# Tuning a minibinder against a putative acetyltransferase

The target is a putative acetyltransferase from Actinomycetes, and the sequence used here may be just one domain of it.

Target sequence: MRAAHPTVREFTRADWPWLSAWYADETLNEQLGPLDQEWLDHVLADDTGVELVVALDGAPVASIGCVWADGHTENDHTVTALAVDPGRRRQGLATLALEAALGWPGHPPAAGWRAYVDLANLPALAFFRRRGWLDLGVADDMRTFRWPGPAVSQQ

The site spans two neighboring surfaces of the target. One is a stretch of helix and loop from E30 to D46, including P34 and W39. The other is a set of strands carrying V67, T78, Y116 and M142, bordered by acidic loops around E74 and D140.

The binder has 94 residues and four helices.

Starting sequence: NVISAPSFFYFLGKLLRKLRKGAESGELSEEEIADILYDAYMEFHERYLPGREPNEEILSSIASKIAALVKDADTPVELAKFLAQKLIREYVKQ

Backbone model:
């Protein structure tokens, strides 16, 4: 069996039809949506972060929202959203997509990555723990996970 | 109507970064930050929950809590934003 070969690129307006169609899924829409034209315009114009598309064999499998460190009060990038094709859940795609997104060469330098997870979101809590993200504890009803990942390549 | 639009939280993220800078410069007090956030949340309510009576006590409480986090230089702005999203989504579901 061949290993999966993900590609990673920036989200563009051409991606809107398939991404918006994914949000017809009730679970995805409740967790991350609803998306609308204003969201699309903000994402396309935003220079403080990036929305990335991860694809397998040319087919999008995930969309990942990132906000970049500012180099002043926040020295880590943040993963702000991870949407996986709702028709392909439970195939390890979230792990593959997250790893591919963090490795995207277009990110500016940072000390690492963070994710903030609602304490009620048990699947996401388990997901970051299984991936070995450092659990920094609870603050304000949110659990903070940290990945020092790209710091090695940045040194 | 739309329960909660991620577009508001894009706006909120940018607003929180500006408020953080104002707090760091001494230009904005915590109370002024809370007032600005309250106004933003009231505009969210009017836009996304038309016909529903706003609960000013809850929105003011959210604004005060987030203002304290924005004023605290050790709290990442993205954490404050995620908490605001959680609290506003809970407000919408009531």
């Amino acid at each position: 069996m061949r290993a999966a070969h993900p590609t990673v690129r920036e989200f563009t307006r051409a991606d809107w039809p398939w991404l918006s169609a994914w949000y017809a899924d009730e679970t995805l829409n409740e967790q991350l949506g609803p998306l609308d034209q204003e969201w699309l315009d903000h994402v396309l114009a935003d220079d403080t972060g990036v929305e990335l598309v991860v694809a397998l064999d040319g087919a999008p499998v995930a969309s990942i929202g990132c906000v970049w460190a500012d180099g002043h009060t926040e020295n880590d990038h943040t993963v702000t959203a991870l949407a996986v094709d709702p028709g392909r859940r439970r195939q390890g795609l979230a792990t593959l997509a997250l790893e591919a997104a963090l490795g995207w060469p277009g990110h500016p330098p940072a000390a690492g990555w963070r994710a903030y997870v609602d304490l009620a979101n048990l699947p996401a809590l388990a997901f970051f723990r299984r991936r070995g993200w450092l659990d920094l504890g609870v603050a304000d009803d949110m659990r903070t996970f940290r990945w020092p990942g790209p710091a090695v390549s940045q040194q | 109507n739309v329960i909660s639009a991620p577009s508001f939280f894009y706006f909120l993220g940018k607003l929180l970064r500006k408020l953080r800078k104002g707090a760091e410069s001494g230009e904005l007090s915590e109370e002024e930050i809370a007032d600005i956030l309250y106004d933003a949340y009231m505009e969210f309510h009017e836009r996304y929950l038309p016909g529903r009576e706003p609960n000013e006590e809850i929105l003011s409480s959210i604004a005060s809590k987030i203002a304290a986090l924005v004023k605290d230089a050790d709290t990442p702005v993205e954490l404050a934003k995620f908490l605001a999203q959680k609290l506003i989504r809970e407000y919408v579901k009531q």

Each candidate makes one or more swaps in the parent sequence, meaning the best binder so far, and is compared with it. All structures and binding effects here come from computation, not from measurement.

## 1. What does L69I/P76L/E78Q do?

Binder L69 rests against target D140, and binder P76 against target E74. Binder E78 lies on target V67 and T78 and makes a backbone hydrogen bond to E74.

Prediction: Computed binding goes down sharply, and the candidate has no reliable placement on the target. Losing the proline's stiffness or the glutamate's charge could matter, but the three effects can't be separated.

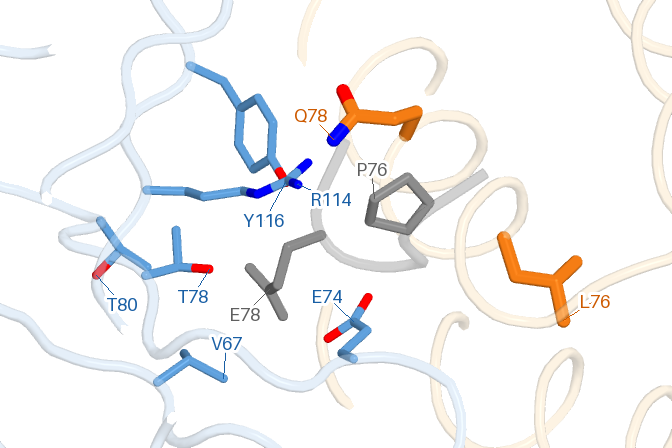
E78Q and P76L laid onto the parent's pose near target E74, T78 and Y116, with old side chains gray, new ones orange and target residues blue. Dashes in these pictures mark polar contacts in a single prediction; the discussion ignores those that don't recur across predictions.

## 2. How does P6F/R47K/V77T fare?

In the binder's first helix, P6 nestles against target G33, P34, L35 and W39. Binder R47 forms a salt bridge with target E38, and binder V77 a backbone hydrogen bond with target E74.

Prediction: Computed binding goes down. T77 keeps the backbone bond, but K47 only grazes target E38 and F6 finds no lasting partner. Binder V2 and Y10 also lose packing, suggesting that the bulky ring unseats the first helix.

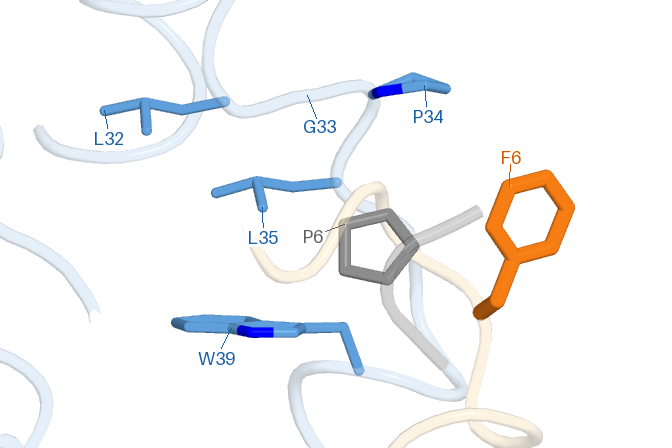
P6F beside target G33, P34, L35 and W39.

## 3. What happens with K86A?

K86, in the binder's fourth helix, lies against target D118 and forms a salt bridge with it.

Prediction: This one swap sends computed binding far down, leaving no dependable pose. Alanine has neither lysine's reach nor its charge, so the salt bridge is probably an important anchor.

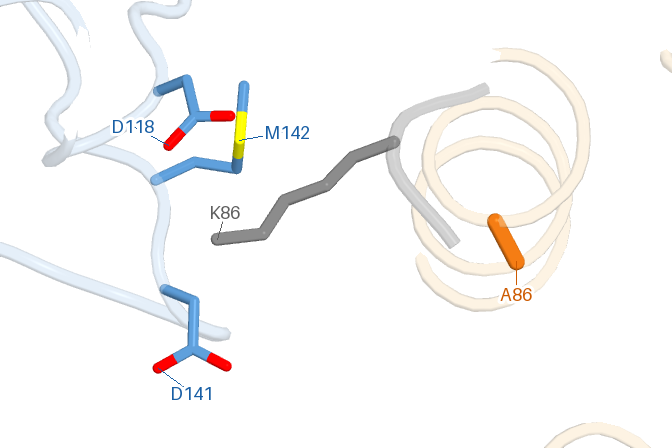
K86A laid onto the parent's pose near target D118, D141 and M142.

## 4. What about L79A/K93Q?

Both sit in the binder's fourth helix. L79 touches target Y116 and M142, while K93 pairs with target E30.

Prediction: Computed binding drops steeply, and the binder's position becomes uncertain. The swaps remove hydrophobic bulk and a positive charge, and either loss could be responsible.

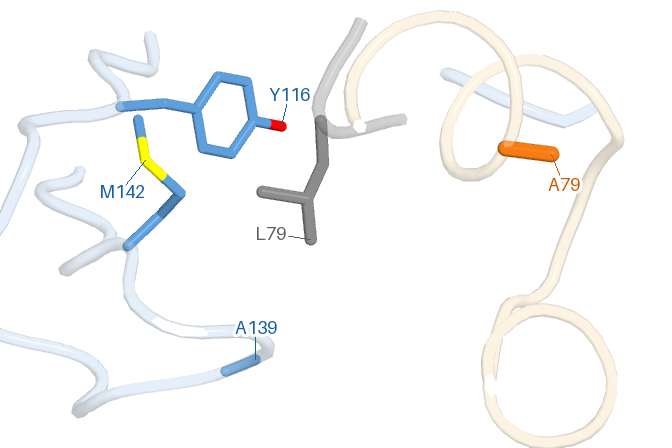
L79A laid onto the parent's pose near target Y116, A139 and M142.

## 5. What does E78D/R89H do?

Binder E78 sits on target V67 and T78. Farther along the fourth helix, R89 only brushes target E30, Q31 and G33.

Prediction: Computed binding goes a long way down, with no convincing pose. Aspartate keeps the charge but is one carbon shorter, so reach may matter at position 78, though R89H could also contribute.

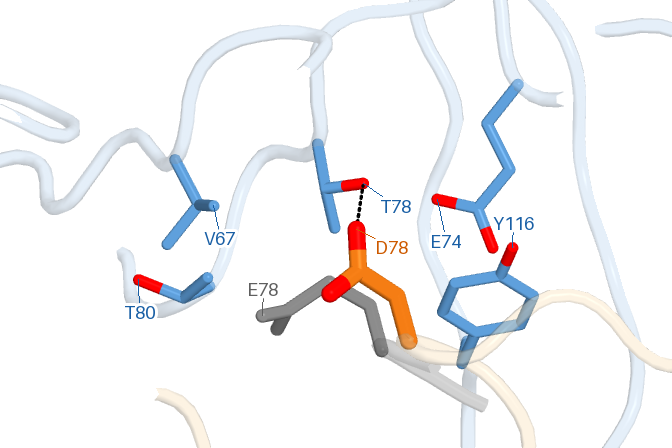
E78D among target V67, E74, T78 and Y116.

## 6. How does L79V/K86S fare?

Binder L79 leans on target Y116 and M142, and binder K86 bridges to target D118.

Prediction: The result is a large fall in computed binding, and no clear pose emerges. Both new side chains are shorter. Serine, like alanine earlier, cannot make the salt bridge, which may be explanation enough.

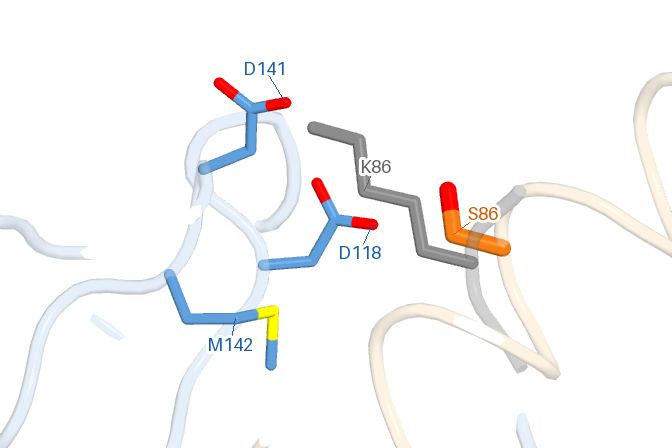
K86S beside target D118, D141 and M142.

## 7. What happens with I3V/L83K?

I3, in the binder's opening loop, has no consistent target contact. L83, in the fourth helix, rests against target D140.

Prediction: Computed binding goes up, and both swaps enter the parent sequence. K83 still touches target D140, hydrogen bonds to its backbone and adds a salt bridge to D141. V3 merely skims target P34, and binder L79 loses contact with target M142. Matching lysine to an acidic loop is the likelier source of the gain, though it isn't tested alone.

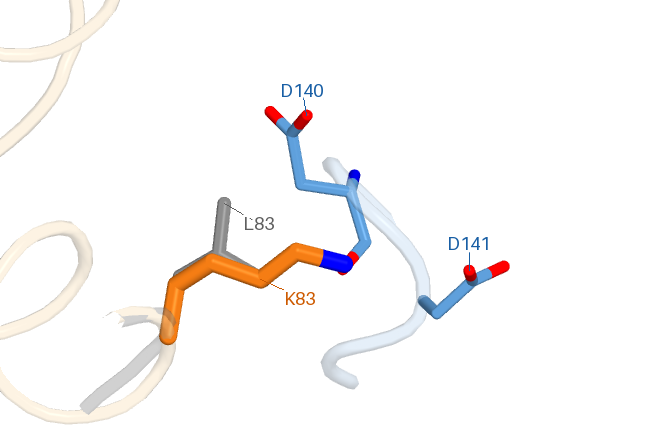
L83K beside target D140 and D141.

## 8. What about Y10H?

Y10, in the binder's first helix, spreads across target W39, H42, V43 and D46.

Prediction: Down goes computed binding. H10 keeps target H42 and D46, adding a hydrogen bond to D46, but loses W39 and V43. Binder R20 picks up target T73. These gains apparently don't replace the hydrophobic coverage of the larger ring.

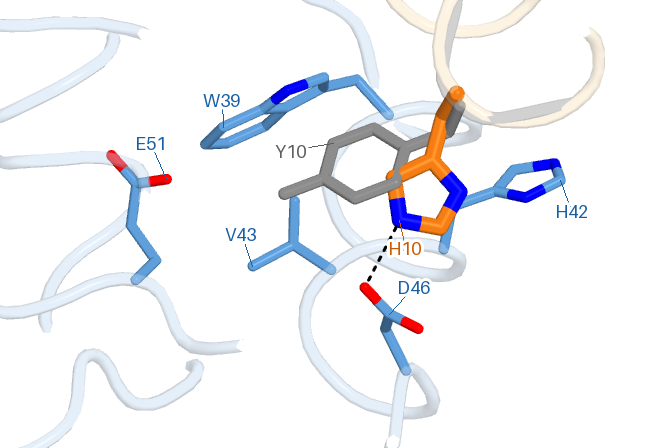
Y10H against target W39, H42, V43 and D46.

## 9. What does A5P/Y48K do?

A5 begins the binder's first helix and has no regular partner. Y48, in the second helix, hydrogen bonds to target E38.

Prediction: Computed binding goes down heavily. Neither new residue holds a target contact, and binder S4, P6 and Y10 lose packing against target D36, L35 and D46, respectively. The tyrosine may help position this region, but the pair leaves the cause open.

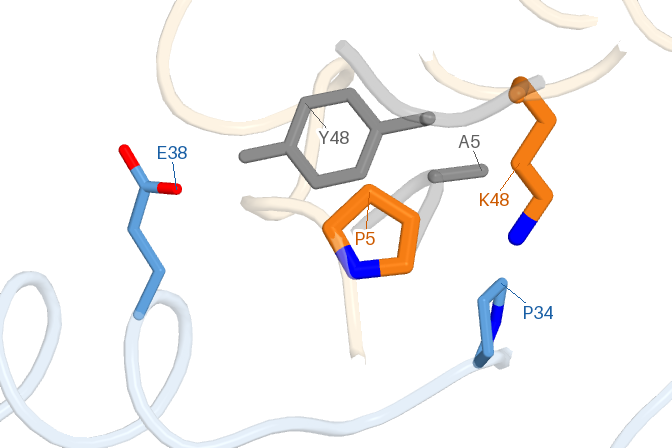
Y48K and A5P with target P34 and E38.

## 10. How does P6L fare?

Binder P6 fits against target G33, P34, L35 and W39.

Prediction: The swap brings computed binding down. L6 keeps those partners and adds target L32, while binder S7 gains a hydrogen bond to target E38 but loses W39. The contacts alone don't explain the drop. Proline's compact, rigid ring may simply suit the helix's first turn better.

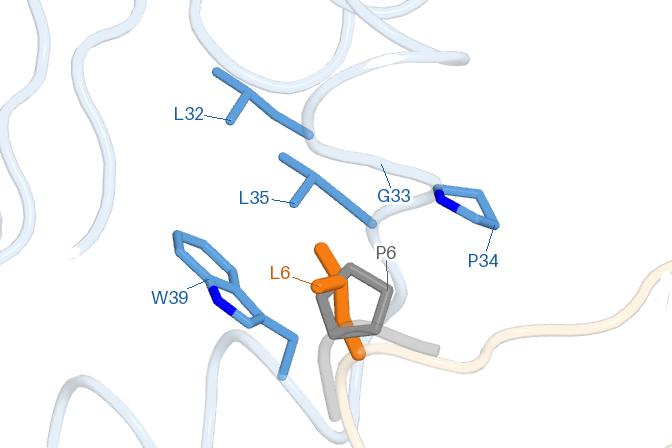
P6L beside target L32, P34, L35 and W39.

## 11. What happens with E78R?

In the current parent sequence, E78 lies against target V67, T78 and Y116.

Prediction: Computed binding plunges, and the binder can't be placed reliably. Arginine is longer and reverses the charge, and either change could spoil a close fit against the strands.

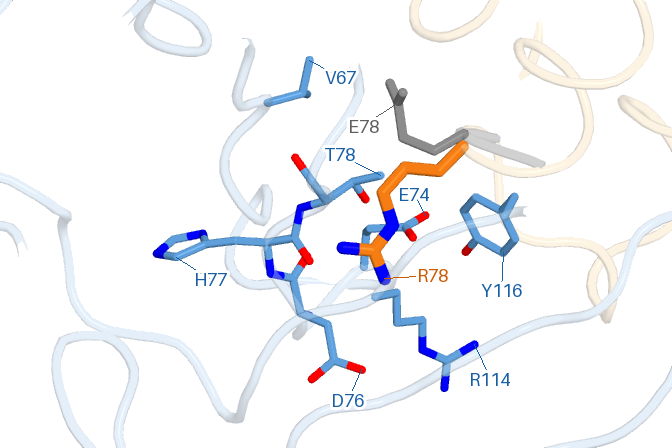
E78R laid onto the parent's pose near target V67, T78, R114 and Y116.

## 12. What about E78Y?

Here an aromatic ring replaces the same binder glutamate, next to target V67, T78 and Y116.

Prediction: Again computed binding goes far down without a trustworthy pose. A neutral ring does not substitute either, suggesting that the spot depends on glutamate's particular shape and charge.

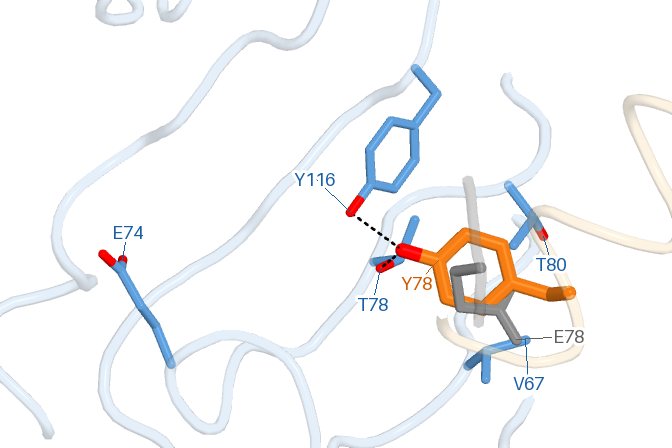
E78Y among target V67, E74, T78 and Y116.

## 13. What does V3L/P6I/R17K do?

Binder V3 grazes target P34, and binder P6 sits on target G33 through L35 and W39. In this parent sequence, R17 of the first helix only brushes target T48 and V67.

Prediction: Computed binding goes down by a wide margin. L3 has no stable contact, and K17 scarcely reaches target V67. I6 trades target P34 for L32, while binder S7 loses target W39 and gains a hydrogen bond to D36. This fits a preference for proline at position 6, without isolating it.

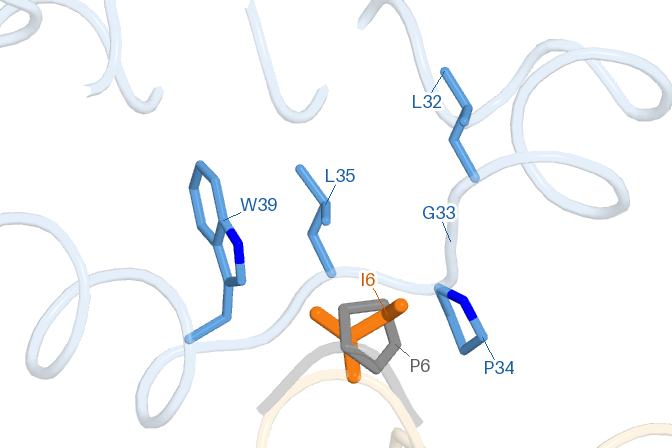
P6I beside target L32, P34, L35 and W39.

## 14. How does F82K fare?

F82, in the binder's fourth helix, covers target T80, Y116 and M142.

Prediction: Computed binding goes up, and F82K joins the parent sequence. K82 keeps target Y116 and M142, loses T80 and makes no salt bridge, so the contacts don't account for the gain. Perhaps its carbon chain supplies enough packing while its charge suits the acidic surroundings.

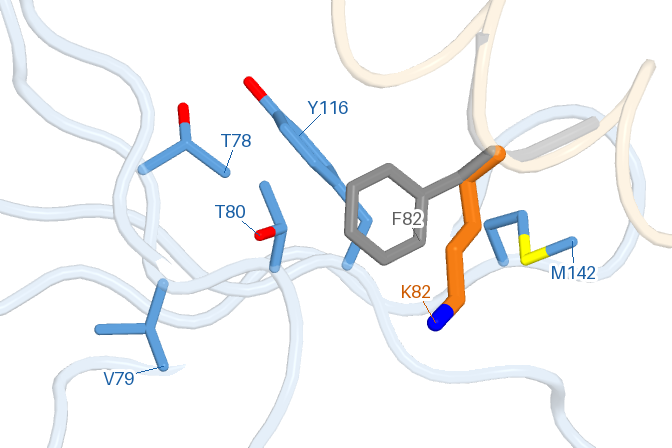
F82K against target T80, Y116 and M142.

## 15. What happens with E78R alongside K82?

Binder E78 still touches target V67, T78 and Y116, now with a lysine one helical turn away.

Prediction: As before, computed binding goes down drastically and no reliable pose appears. The preference for glutamate seems to hold with either neighbor.

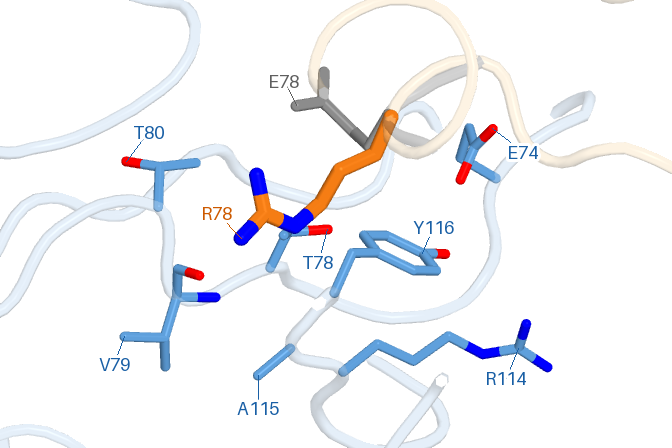
E78R laid onto the parent's pose near target E74, T78, R114 and Y116.

## 16. What about R17F/K83H?

Binder R17 now hydrogen bonds to the backbone of target W68 and touches D70. Binder K83 engages target D140 and bridges to D141.

Prediction: A steep drop in computed binding follows. F17 loses the hydrogen bond and hardly meets target D70. H83 keeps its hold on target D140 but loses the salt bridge. Removing positive charge beside two acidic loops is a plausible cause.

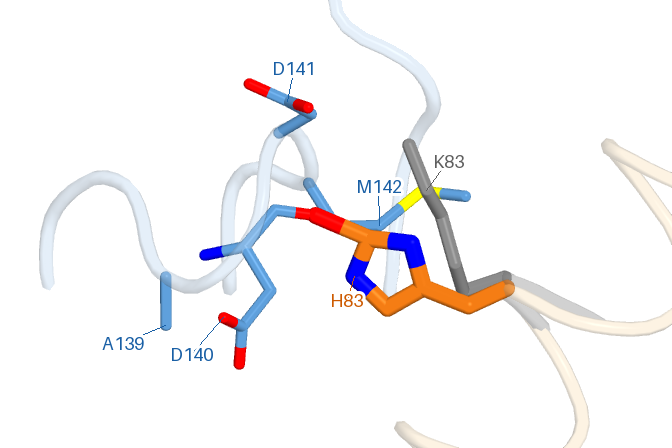
K83H beside target D140, D141 and M142.

## 17. What does S4Y/E24D do?

S4, in the binder's opening loop, hydrogen bonds to target D36 and the backbone of P34. E24, in the first helix, hydrogen bonds to target H72.

Prediction: Computed binding moves down. D24 keeps its bond and rests against target H72, but Y4 loses both of serine's bonds and only skims target G33 and P34. Tyrosine is probably too large to put its hydroxyl in the same place.

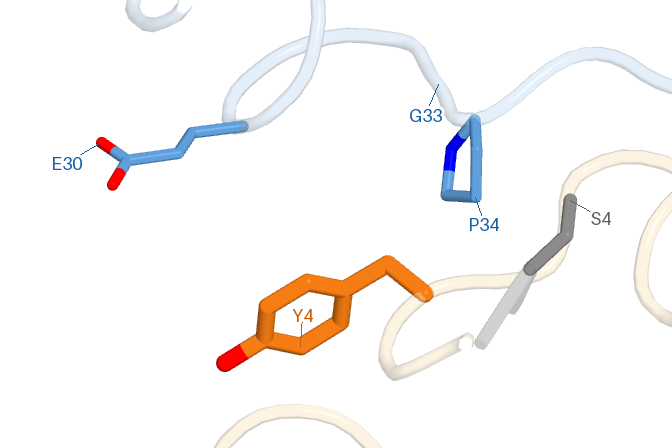
S4Y near target E30, G33 and P34, with the old binder laid onto the new pose.

## 18. How does V3I/A5P/D72N fare?

Binder V3 lightly touches target P34. Neither A5 nor the binder's loop residue D72 has a lasting target contact.

Prediction: Computed binding goes up, and all three swaps are kept. The restored I3 meets target E38, P5 settles against target P34, and binder K83 gains target M142. N72 still has no steady partner. Proline may steady the start of the helix, but A5P also appears in candidate 9's large drop, so any benefit either depends on context or is outweighed there by Y48K.

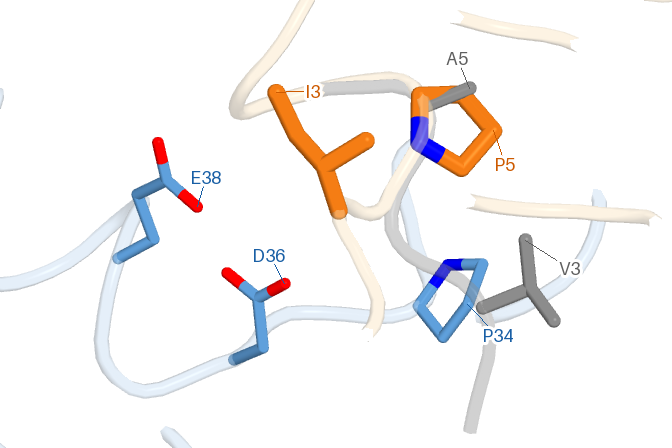
V3I and A5P near target P34, D36 and E38, with the old binder laid onto the new pose.

## What does this target want from a binder?

Candidate 18 is the best design overall. Its net change is A5P/D72N/F82K/L83K, its computed binding is far above the start's, and its interface is predicted with confidence.

Final sequence: NVISPPSFFYFLGKLLRKLRKGAESGELSEEEIADILYDAYMEFHERYLPGREPNEEILSSIASKIAALVKNADTPVELAKKKAQKLIREYVKQ

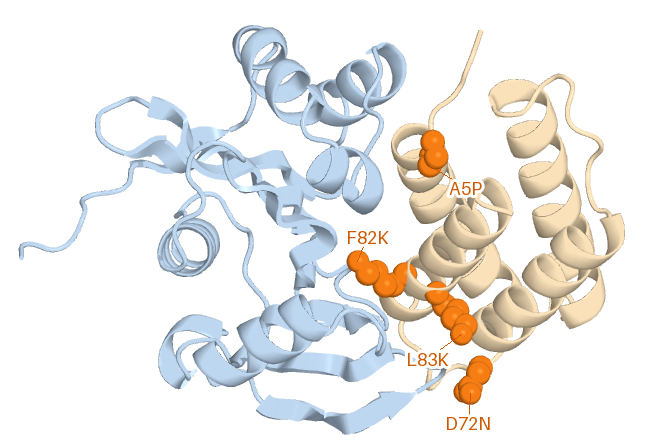
The final complex, with the target pale blue, the binder pale orange and side chains that differ from the start as orange spheres.

Against the target's helix and loop stretch, the predictions favor compact binder residues followed by a broad ring. S4 and S7 hydrogen bond to target D36, P5 and P6 fit around target P34, and Y10 covers target W39, H42 and V43. Nearby, binder R47 pairs with target E38.

Along the binder's fourth helix, they favor glutamate at 78 against the target's strands, and probably leucine at 79 against target Y116. Lysines follow: K82 lies on target Y116 and M142, while K83, K86 and K93 pair with target D141, D118 and E30, respectively.

The predictions argue most directly against replacing binder E78, trimming K86, enlarging P6 or shrinking Y10. Combined swaps also caution against bulk at position 4 and against giving up R17, Y48, L79 or K83. Positive charge is favored only in particular places: even at this acidic site, arginine at 78 sends computed binding far down.